Designing a minibinder against a GST C-terminal domain-containing protein from Peronospora

The target, possibly a single domain of the full protein: MSFNDEDTEGLEEEELWRQWVDKKLIVLTPPNIYRTIPEALQAFDYCLTEGKFTPMERRVSKYVGAVVMYLIAKRSKKKYEIDDERQALYSALDNWVDAIGDKRPFLGGNEPNMADLSVFGVLRAMHGLDTYNDMMRETNIKPWFTRMMVKVGASSRIGSN

The starting binder, 63 residues long: SKEEIKKIIEFAEKLKEYAEERAEKLEKNEDSDDPLEDFYKRIFYQFVANDAKELIKARKKKL

Predicted complex (target, then binder):
């Protein structure tokens, strides 16, 4: 049993996993989000609804942007020698859950730390995409993610009380 | 309770600031080893920050 929510090991673990988000988790997102042309188009629909584009400009930007991001995703997949981008993402997320373990609700203990927030921010940003639905179904991320939604994601309207 | 909402805002502010800091560092890196990857990361971190910003706005209305 760990009682050390302020010890040096906790701060080192937090820093290790924040670096992991930047170096590993985010690198996995392009091959997954933009895995196929339909998925790339889906991602651009999501992003462009918040822009100030006319309907015609939105359509052109969607297709051009989707093709560009699809190609960037293939380049990233080759650079990092990713064979199966879905399985690589799933393994990374299960490793994250394993790092938390079953004796604390967050990596930070009873409260989320910056590593928890960083992982949460990346995953929450993918909401509405096929990648998000697939990872929630195919990994053990959902219990931790639900706890984060209560603390940060503002599921208080749905999940609090 | 208002204290829970304030804590949610505190966490979301930390996430927003972290993502903004990361995006800014990527934008200012003139000697990038991989400018396309840095471009993608910058856009993604800006999206994360914007998402957190909207959460903060929504939660502040409940105070």
């Amino acid at each position: 049993m760990s009682f050390n929510d302020e010890d040096t090991e906790g701060l080192e673990e937090e820093e290790l996993w924040r670096q992991w988000v930047d170096k590993k988790l985010i690198v996995l997102t392009p091959p997954n989000i933009y895995r196929t042309i339909p998925e790339a188009l889906q991602a651009f629909d999501y992003c462009l609804t918040e822009g100030k584009f006319t309907p015609m400009e939105r359509r052109v930007s969607k297709y051009v942007g989707a093709v560009v991001m699809y190609l960037i995703a293939k380049r990233s997949k080759k650079k990092y020698e990713i064979d199966d981008e879905r399985q690589a993402l799933y393994s990374a997320l299960d490793n994250w859950v394993d790092a938390i373990g079953d004796k604390r609700p967050f990596l930070g203990g009873n409260e989320p730390n910056m590593a928890d927030l960083s992982v949460f921010g990346v995953l929450r940003a993918m909401h509405g995409l096929d990648t998000y639905n697939d990872m929630m179904r195919e990994t053990n991320i959902k219990p931790w993610f639900t706890r984060m939604m209560v603390k940060v994601g503002a599921s208080s309207r749905i999940g609090s009380n | 309770s208002k204290e829970e909402i304030k804590k949610i805002i505190e966490f979301a502010e930390k996430l927003k600031e972290y993502a903004e800091e990361r995006a800014e560092k990527l934008e200012k890196n003139e000697d990038s080893d991989d400018p396309l990857e840095d471009f993608y990361k910058r856009i993604f971190y800006q999206f994360v920050a914007n998402d957190a910003k909207e959460l903060i706005k929504a939660r502040k209305k409940k105070l």

The site was mostly helical. The binder's first helix lay against a nonpolar patch formed by target P112, M114, L117 and V152. Its second helix crossed target I26, P30, M69, G121 and A125, with the target's charged D22, R75, K79 and R124 nearby.

Structures and outcomes alike were computed predictions, with nothing measured in a laboratory. Each step was made on the working design, meaning the best so far, and was compared with it.

1. E17K, in helix 1, left predicted binding about the same. Neither glutamate nor lysine made a steady contact with the target, which probably explains why reversing the charge mattered so little. The starting design remained the working design.

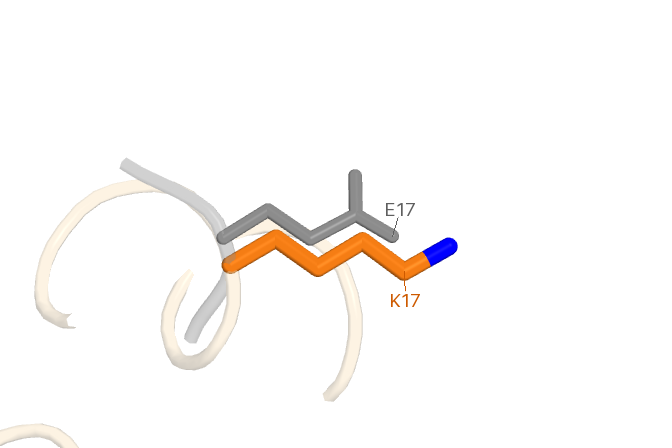
E17K, with no target residue near enough to draw; close-ups show the old side chain in gray, the new one in orange and target residues in blue. Here and below, any dashes link polar atoms that lie close in one sampled model; the description keeps to bonds found in a majority of the models.

2. Y40K, in helix 2, gave a large predicted loss and was dropped. The tyrosine had hydrogen-bonded to target T29 and rested against P30, Y34 and M69. Lysine kept P30 and M69 and reached target I72 and S76, bonding to the serine, but gave up T29 and Y34. Binder E37 also lost its salt bridge to target K79. A flexible, charged chain seemed a poor replacement for a ring in this largely nonpolar spot.

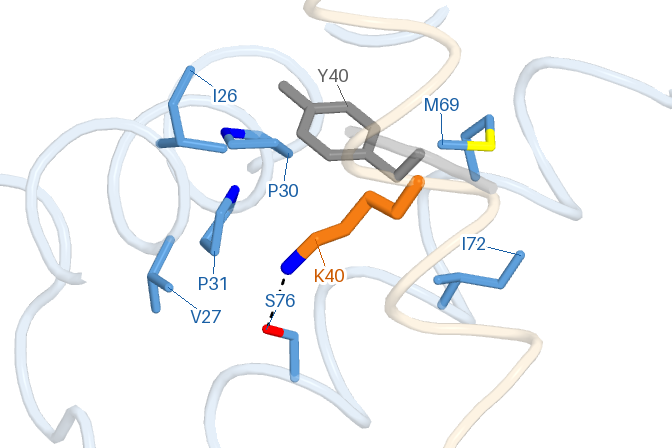
Y40K among target residues including P30, M69, I72 and S76.

3. F11M in helix 1, with E37V, F44V and V48I in helix 2, had a negative predicted effect. Methionine left target P112 and V152 for M114, while V37 could not reproduce the glutamate's salt bridge to target K79 or hydrogen bond to Y80. Binder V44 no longer reached target A125, and I48 met target S118 instead of G121. The whole binder shifted, so no single substitution could be blamed. None was kept.

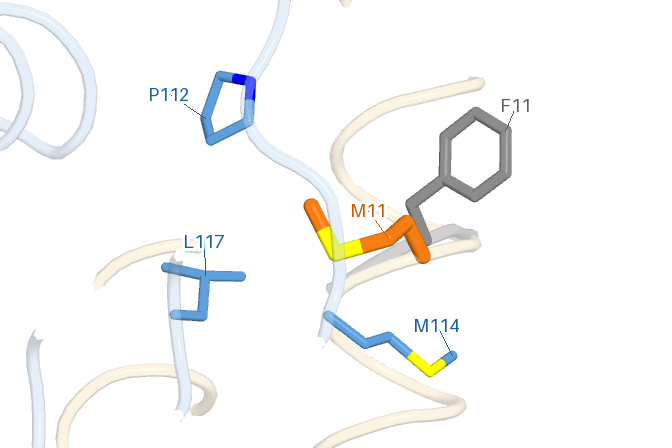
F11M near target P112, M114 and L117, with the old binder laid onto the new pose.

4. With D34L in the loop and F47V, D51N and L55V in helix 2, the modelled interface deteriorated sharply. The aspartates' salt bridges disappeared, from position 34 to target R75 and K79 and from position 51 to target R124. Binder V47 retained target A125 but lost Y46 and C47, and V55 only grazed the surface. Lost charge pairing and lost aromatic packing were both plausible causes, and the set was discarded.

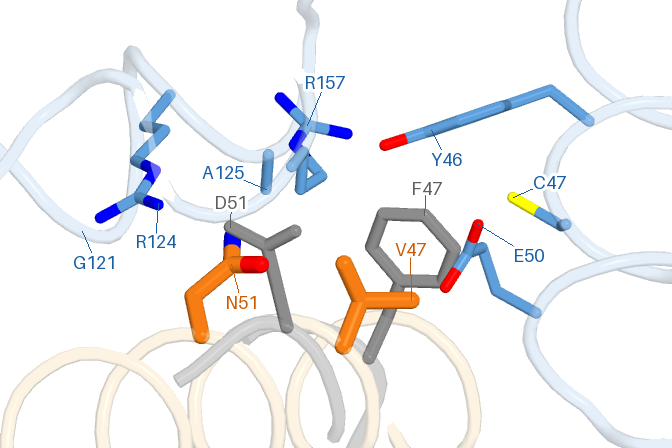
D51N and F47V with target residues including Y46, C47, R124 and A125.

5. The helix 2 variant K41R was predicted to bind more weakly and was set aside. Arginine preserved the salt bridge to target D22 and the hydrogen bond to its backbone, but lost the lysine's packing against target I26. Binder Y40 and L55 each lost some packing too. Charge alone was apparently insufficient, and the fit of lysine's hydrocarbon stem may have mattered.

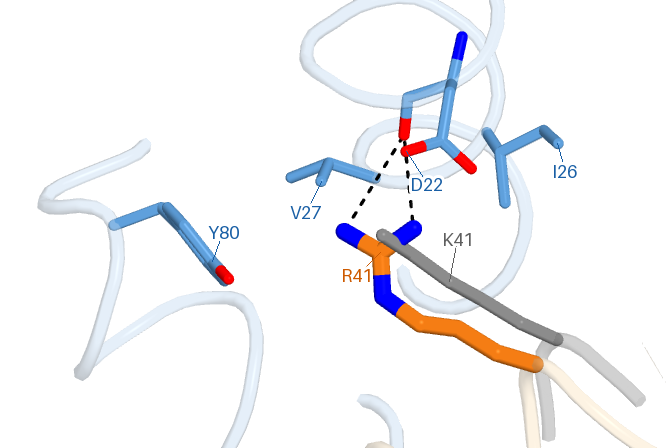
K41R beside target D22, I26, V27 and Y80.

6. K14E in helix 1, with F44V, Y45F and K62D in helix 2, was expected to hurt greatly. Binder E14 barely reached target M114 and L117, where the lysine had rested. Binder V44 exchanged target V122 and A125 for T29 and P30, and F45 lacked the hydroxyl that had bonded to target D22. Position 62 had no steady contact in either form. The contributions could not be separated, and the working design stood.

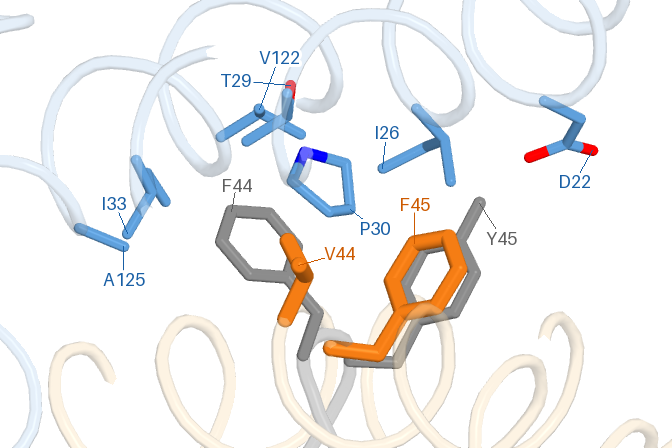
F44V and Y45F with target residues including D22, I26, T29, P30 and V122.

7. L36R, early in helix 2, had a strongly negative predicted effect and was rejected. Leucine had lain against target R75, so an arginine there may have met repulsion from a like charge. The variant could not be placed on the target with confidence, leaving that explanation unchecked.

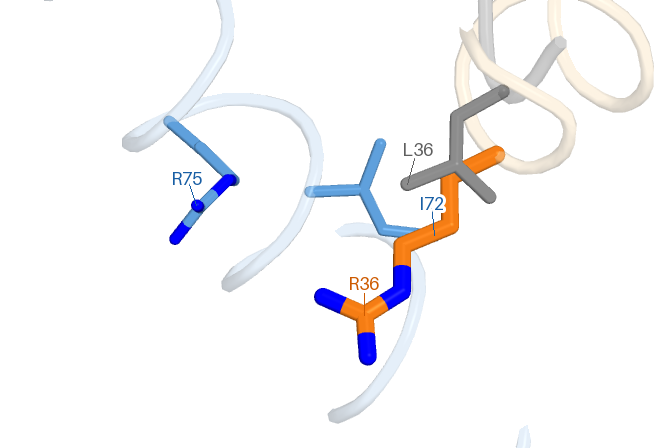
L36R with target I72 and R75.

8. D51S, in helix 2, produced a large predicted loss. Short, neutral serine hardly touched target R124, with which the aspartate had formed a salt bridge. The binder shifted, and its F11, L15 and K41 lost packing against target V152, G121 and I26, respectively. The charge pair probably helped hold the binder in register, and D51 stayed.

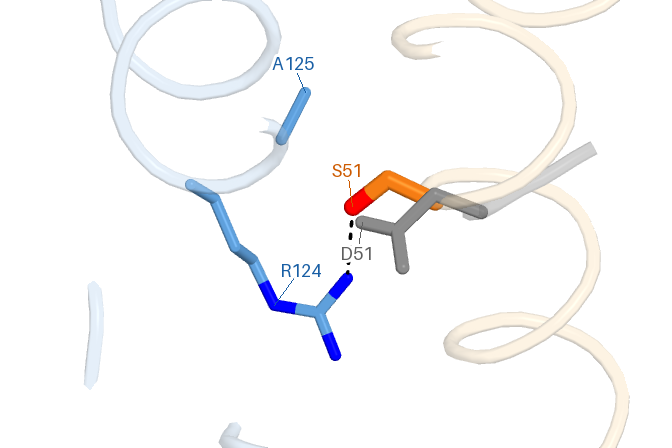
D51S next to target R124 and A125.

9. L15A, in helix 1, was predicted to bind far more weakly. Leucine had covered target G121, whereas alanine touched L117 instead. Binder F11 also lost target V152, and binder Y40 lost its bond to target T29. Because glycine has no side chain, the opposing residue probably had to supply the bulk for a close fit. Leucine was retained.

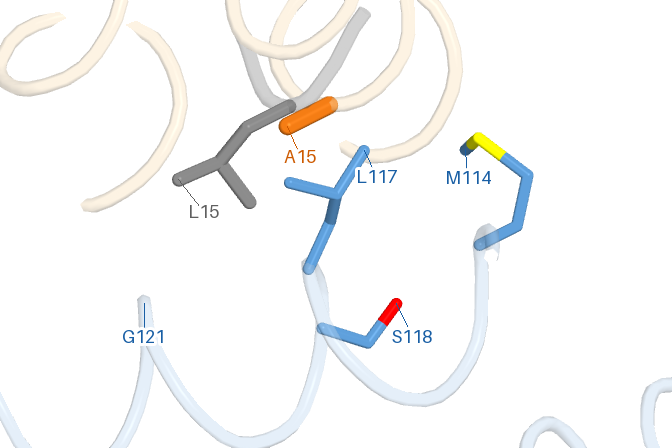
L15A facing target M114, L117, S118 and G121.

10. Y40F had a negative predicted effect, though a milder one than Y40K. The ring still sat against target P30, Y34 and M69, but without its hydroxyl it could not bond to T29. Extra packing by binder F44 did not compensate. In this background both the ring and its polar tip appeared useful, so tyrosine stayed.

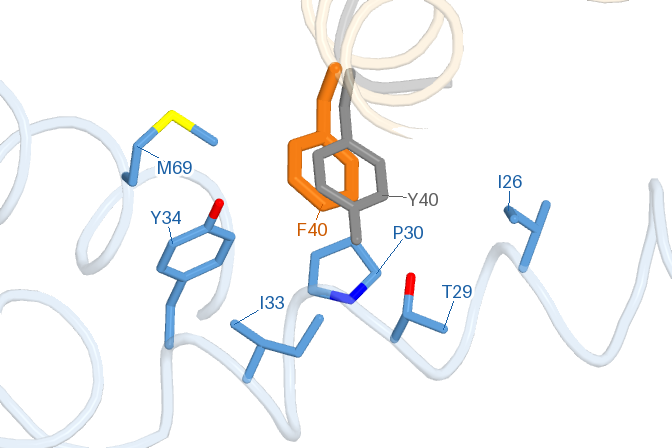
Y40F among target residues including T29, P30, Y34 and M69.

11. Y45I, in helix 2, made the modelled interface deteriorate greatly and was not kept. Isoleucine still touched target I26 but could not replace the tyrosine's hydrogen bond to D22. Binder Y40 and F47 also lost their contacts with target T29 and Y46, respectively. Tyrosine probably suited this position by serving a nonpolar and an acidic neighbour at once.

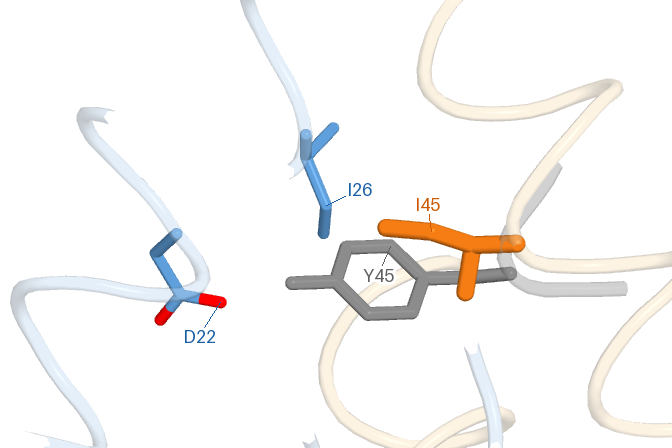
Y45I beside target D22 and I26.

12. F11Y, in helix 1, gave a predicted gain. The ring kept its packing against target P112, L117 and V152 and added K151, while the new hydroxyl bonded to target E111. The likely benefit was a polar contact added at the edge of a nonpolar patch without disturbing the ring's fit. F11Y entered the working design.

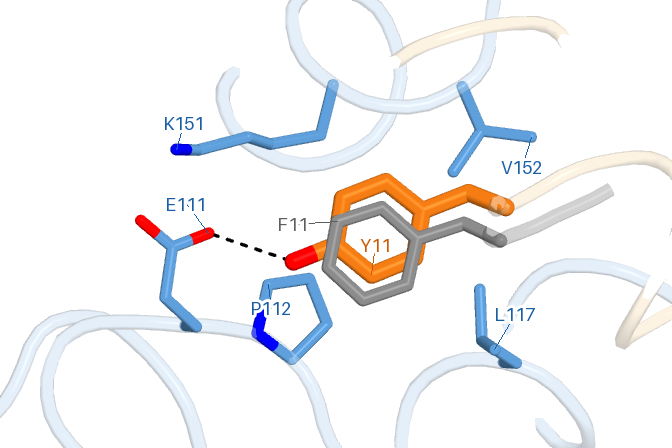
F11Y with target E111, P112, L117, K151 and V152.

13. L55A, late in helix 2, was expected to help and was carried forward. Leucine had pressed against target V152 and G153, whereas alanine only brushed R124, A154 and S156. Elsewhere, binder L15 gained packing against target L117. The contacts did not clearly explain the gain, although a smaller side chain may have let the binder settle more comfortably beside the target loop.

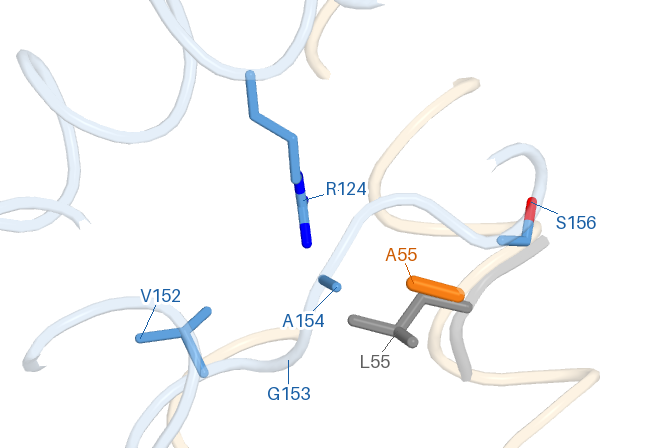
L55A near target R124, V152, G153, A154 and S156.

14. R59Y, near the end of helix 2, had a neutral predicted effect. Arginine had scarcely reached target G153 and A154, while tyrosine lay against G153 and hydrogen-bonded to the backbone of A154. Such contacts at an exposed edge may do little more than replace contacts with water. The substitution was not adopted.

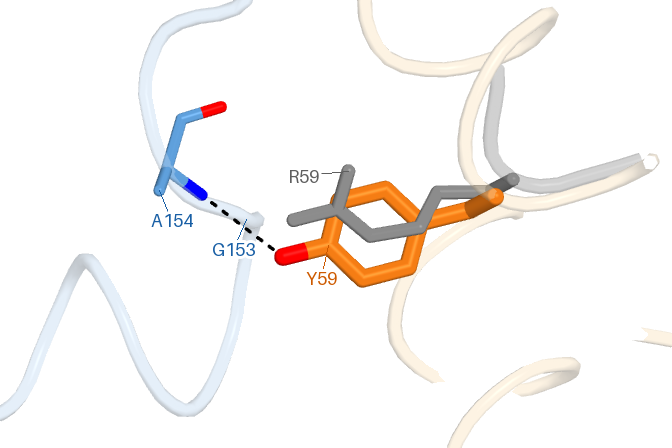
R59Y beside target G153 and A154.

15. A58K, also near the end of helix 2, brought no appreciable predicted change. Alanine had no steady target contact, and lysine only skimmed target S156 and G159. The position seemed too peripheral to matter much, and alanine remained.

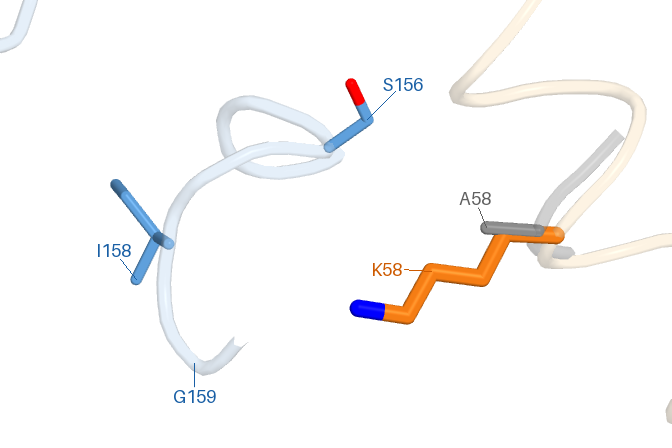
A58K near target S156, I158 and G159.

16. With A12N and R22M in helix 1 and F44R and V48I in helix 2, the design was predicted to bind more tightly. Where alanine had barely met target V152, binder N12 hydrogen-bonded to that residue's backbone and to target R124. Binder M22 replaced a salt bridge to target D22 with packing. Binder R44 kept target I26 but lost T29 and V122, while I48 covered V122 as well as G121. Binder D51 traded its salt bridge with target R124 for a hydrogen bond to the backbone of A125. Plausibly N12 and I48 took over partners that other residues had released, but no substitution was tested alone, and V48I had also been in the losing set of step 3. All four joined the working design.

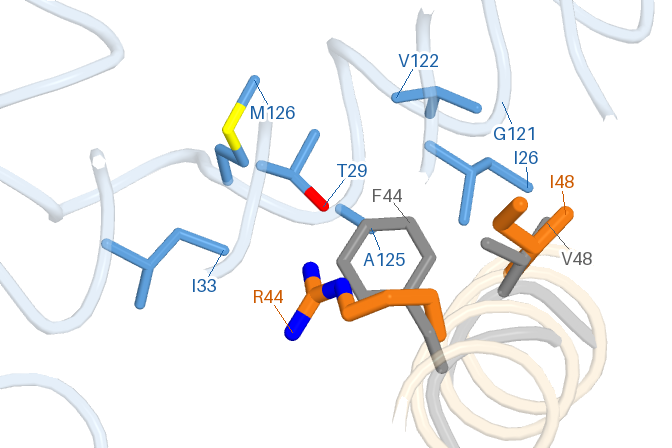
F44R and V48I with target residues including I26, T29, G121 and V122.

17. Y40H left the modelled interface about as good as before and was not adopted. By now the tyrosine touched target P30, M69 and I72 and no longer bonded to T29. Histidine packed against target T29, P30 and Y34. Taken with steps 2 and 10, this suggested that a ring bearing a polar group suited the position, although the background had changed.

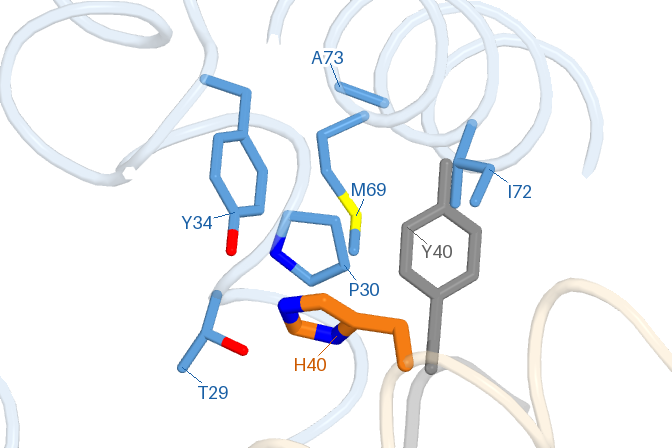
Y40H among target residues including T29, P30, Y34, M69 and I72.

18. I8V, in helix 1, was expected neither to help nor to hurt. Both branched side chains rested against target V152, and binder Y11 regained contact with target K151. Isoleucine's extra carbon appeared dispensable, but without a gain the working design was left unchanged.

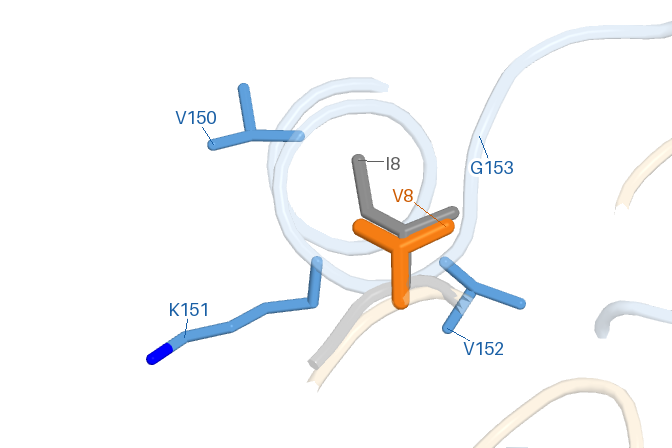
I8V next to target V150, K151, V152 and G153.

The best design overall came from step 16 and carried F11Y, A12N, R22M, F44R, V48I and L55A. It showed a large predicted gain over the start, and its interface was modelled with confidence.

Its sequence: SKEEIKKIIEYNEKLKEYAEEMAEKLEKNEDSDDPLEDFYKRIRYQFIANDAKEAIKARKKKL

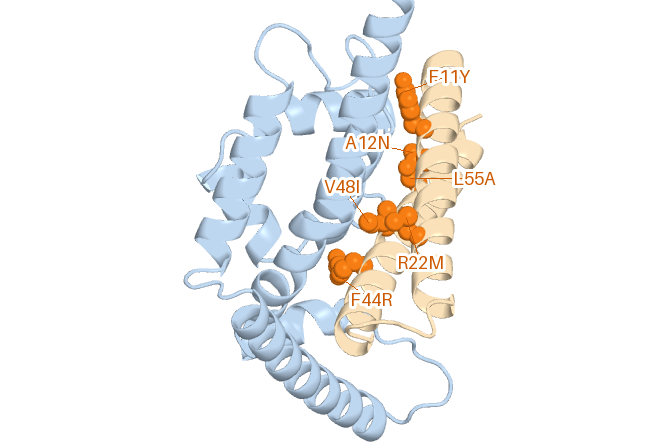
The whole final complex, with the target in pale blue, the binder in pale orange and the side chains that differ from the start as orange spheres.

On binder helix 1, the predictions favor tyrosine at 11, packing against target P112, L117 and V152 while bonding to E111, and leucine over alanine at 15. Either isoleucine or valine serves at 8. Asparagine at 12, bonding to target R124 and V152, is favored as part of a set with binder M22, R44 and I48.

On helix 2, they favor leucine at 36 beside target R75, a ring with a polar group at 40, and K41 and Y45 to engage target D22 and I26 together. They also favor aspartate at 51, near target R124 and A125, and a small side chain at 55. Acidic residues at 34 and 37, facing the target's R75 and K79 patch, and an aromatic ring at 47 appear worth keeping, though that evidence came only from combined substitutions.

The predictions argue against positive charge at binder positions 36 and 40, arginine at 41, and smaller side chains at 15, 45 and 51. They suggest little to gain from the substitutions tried at the peripheral positions 17, 58 and 59.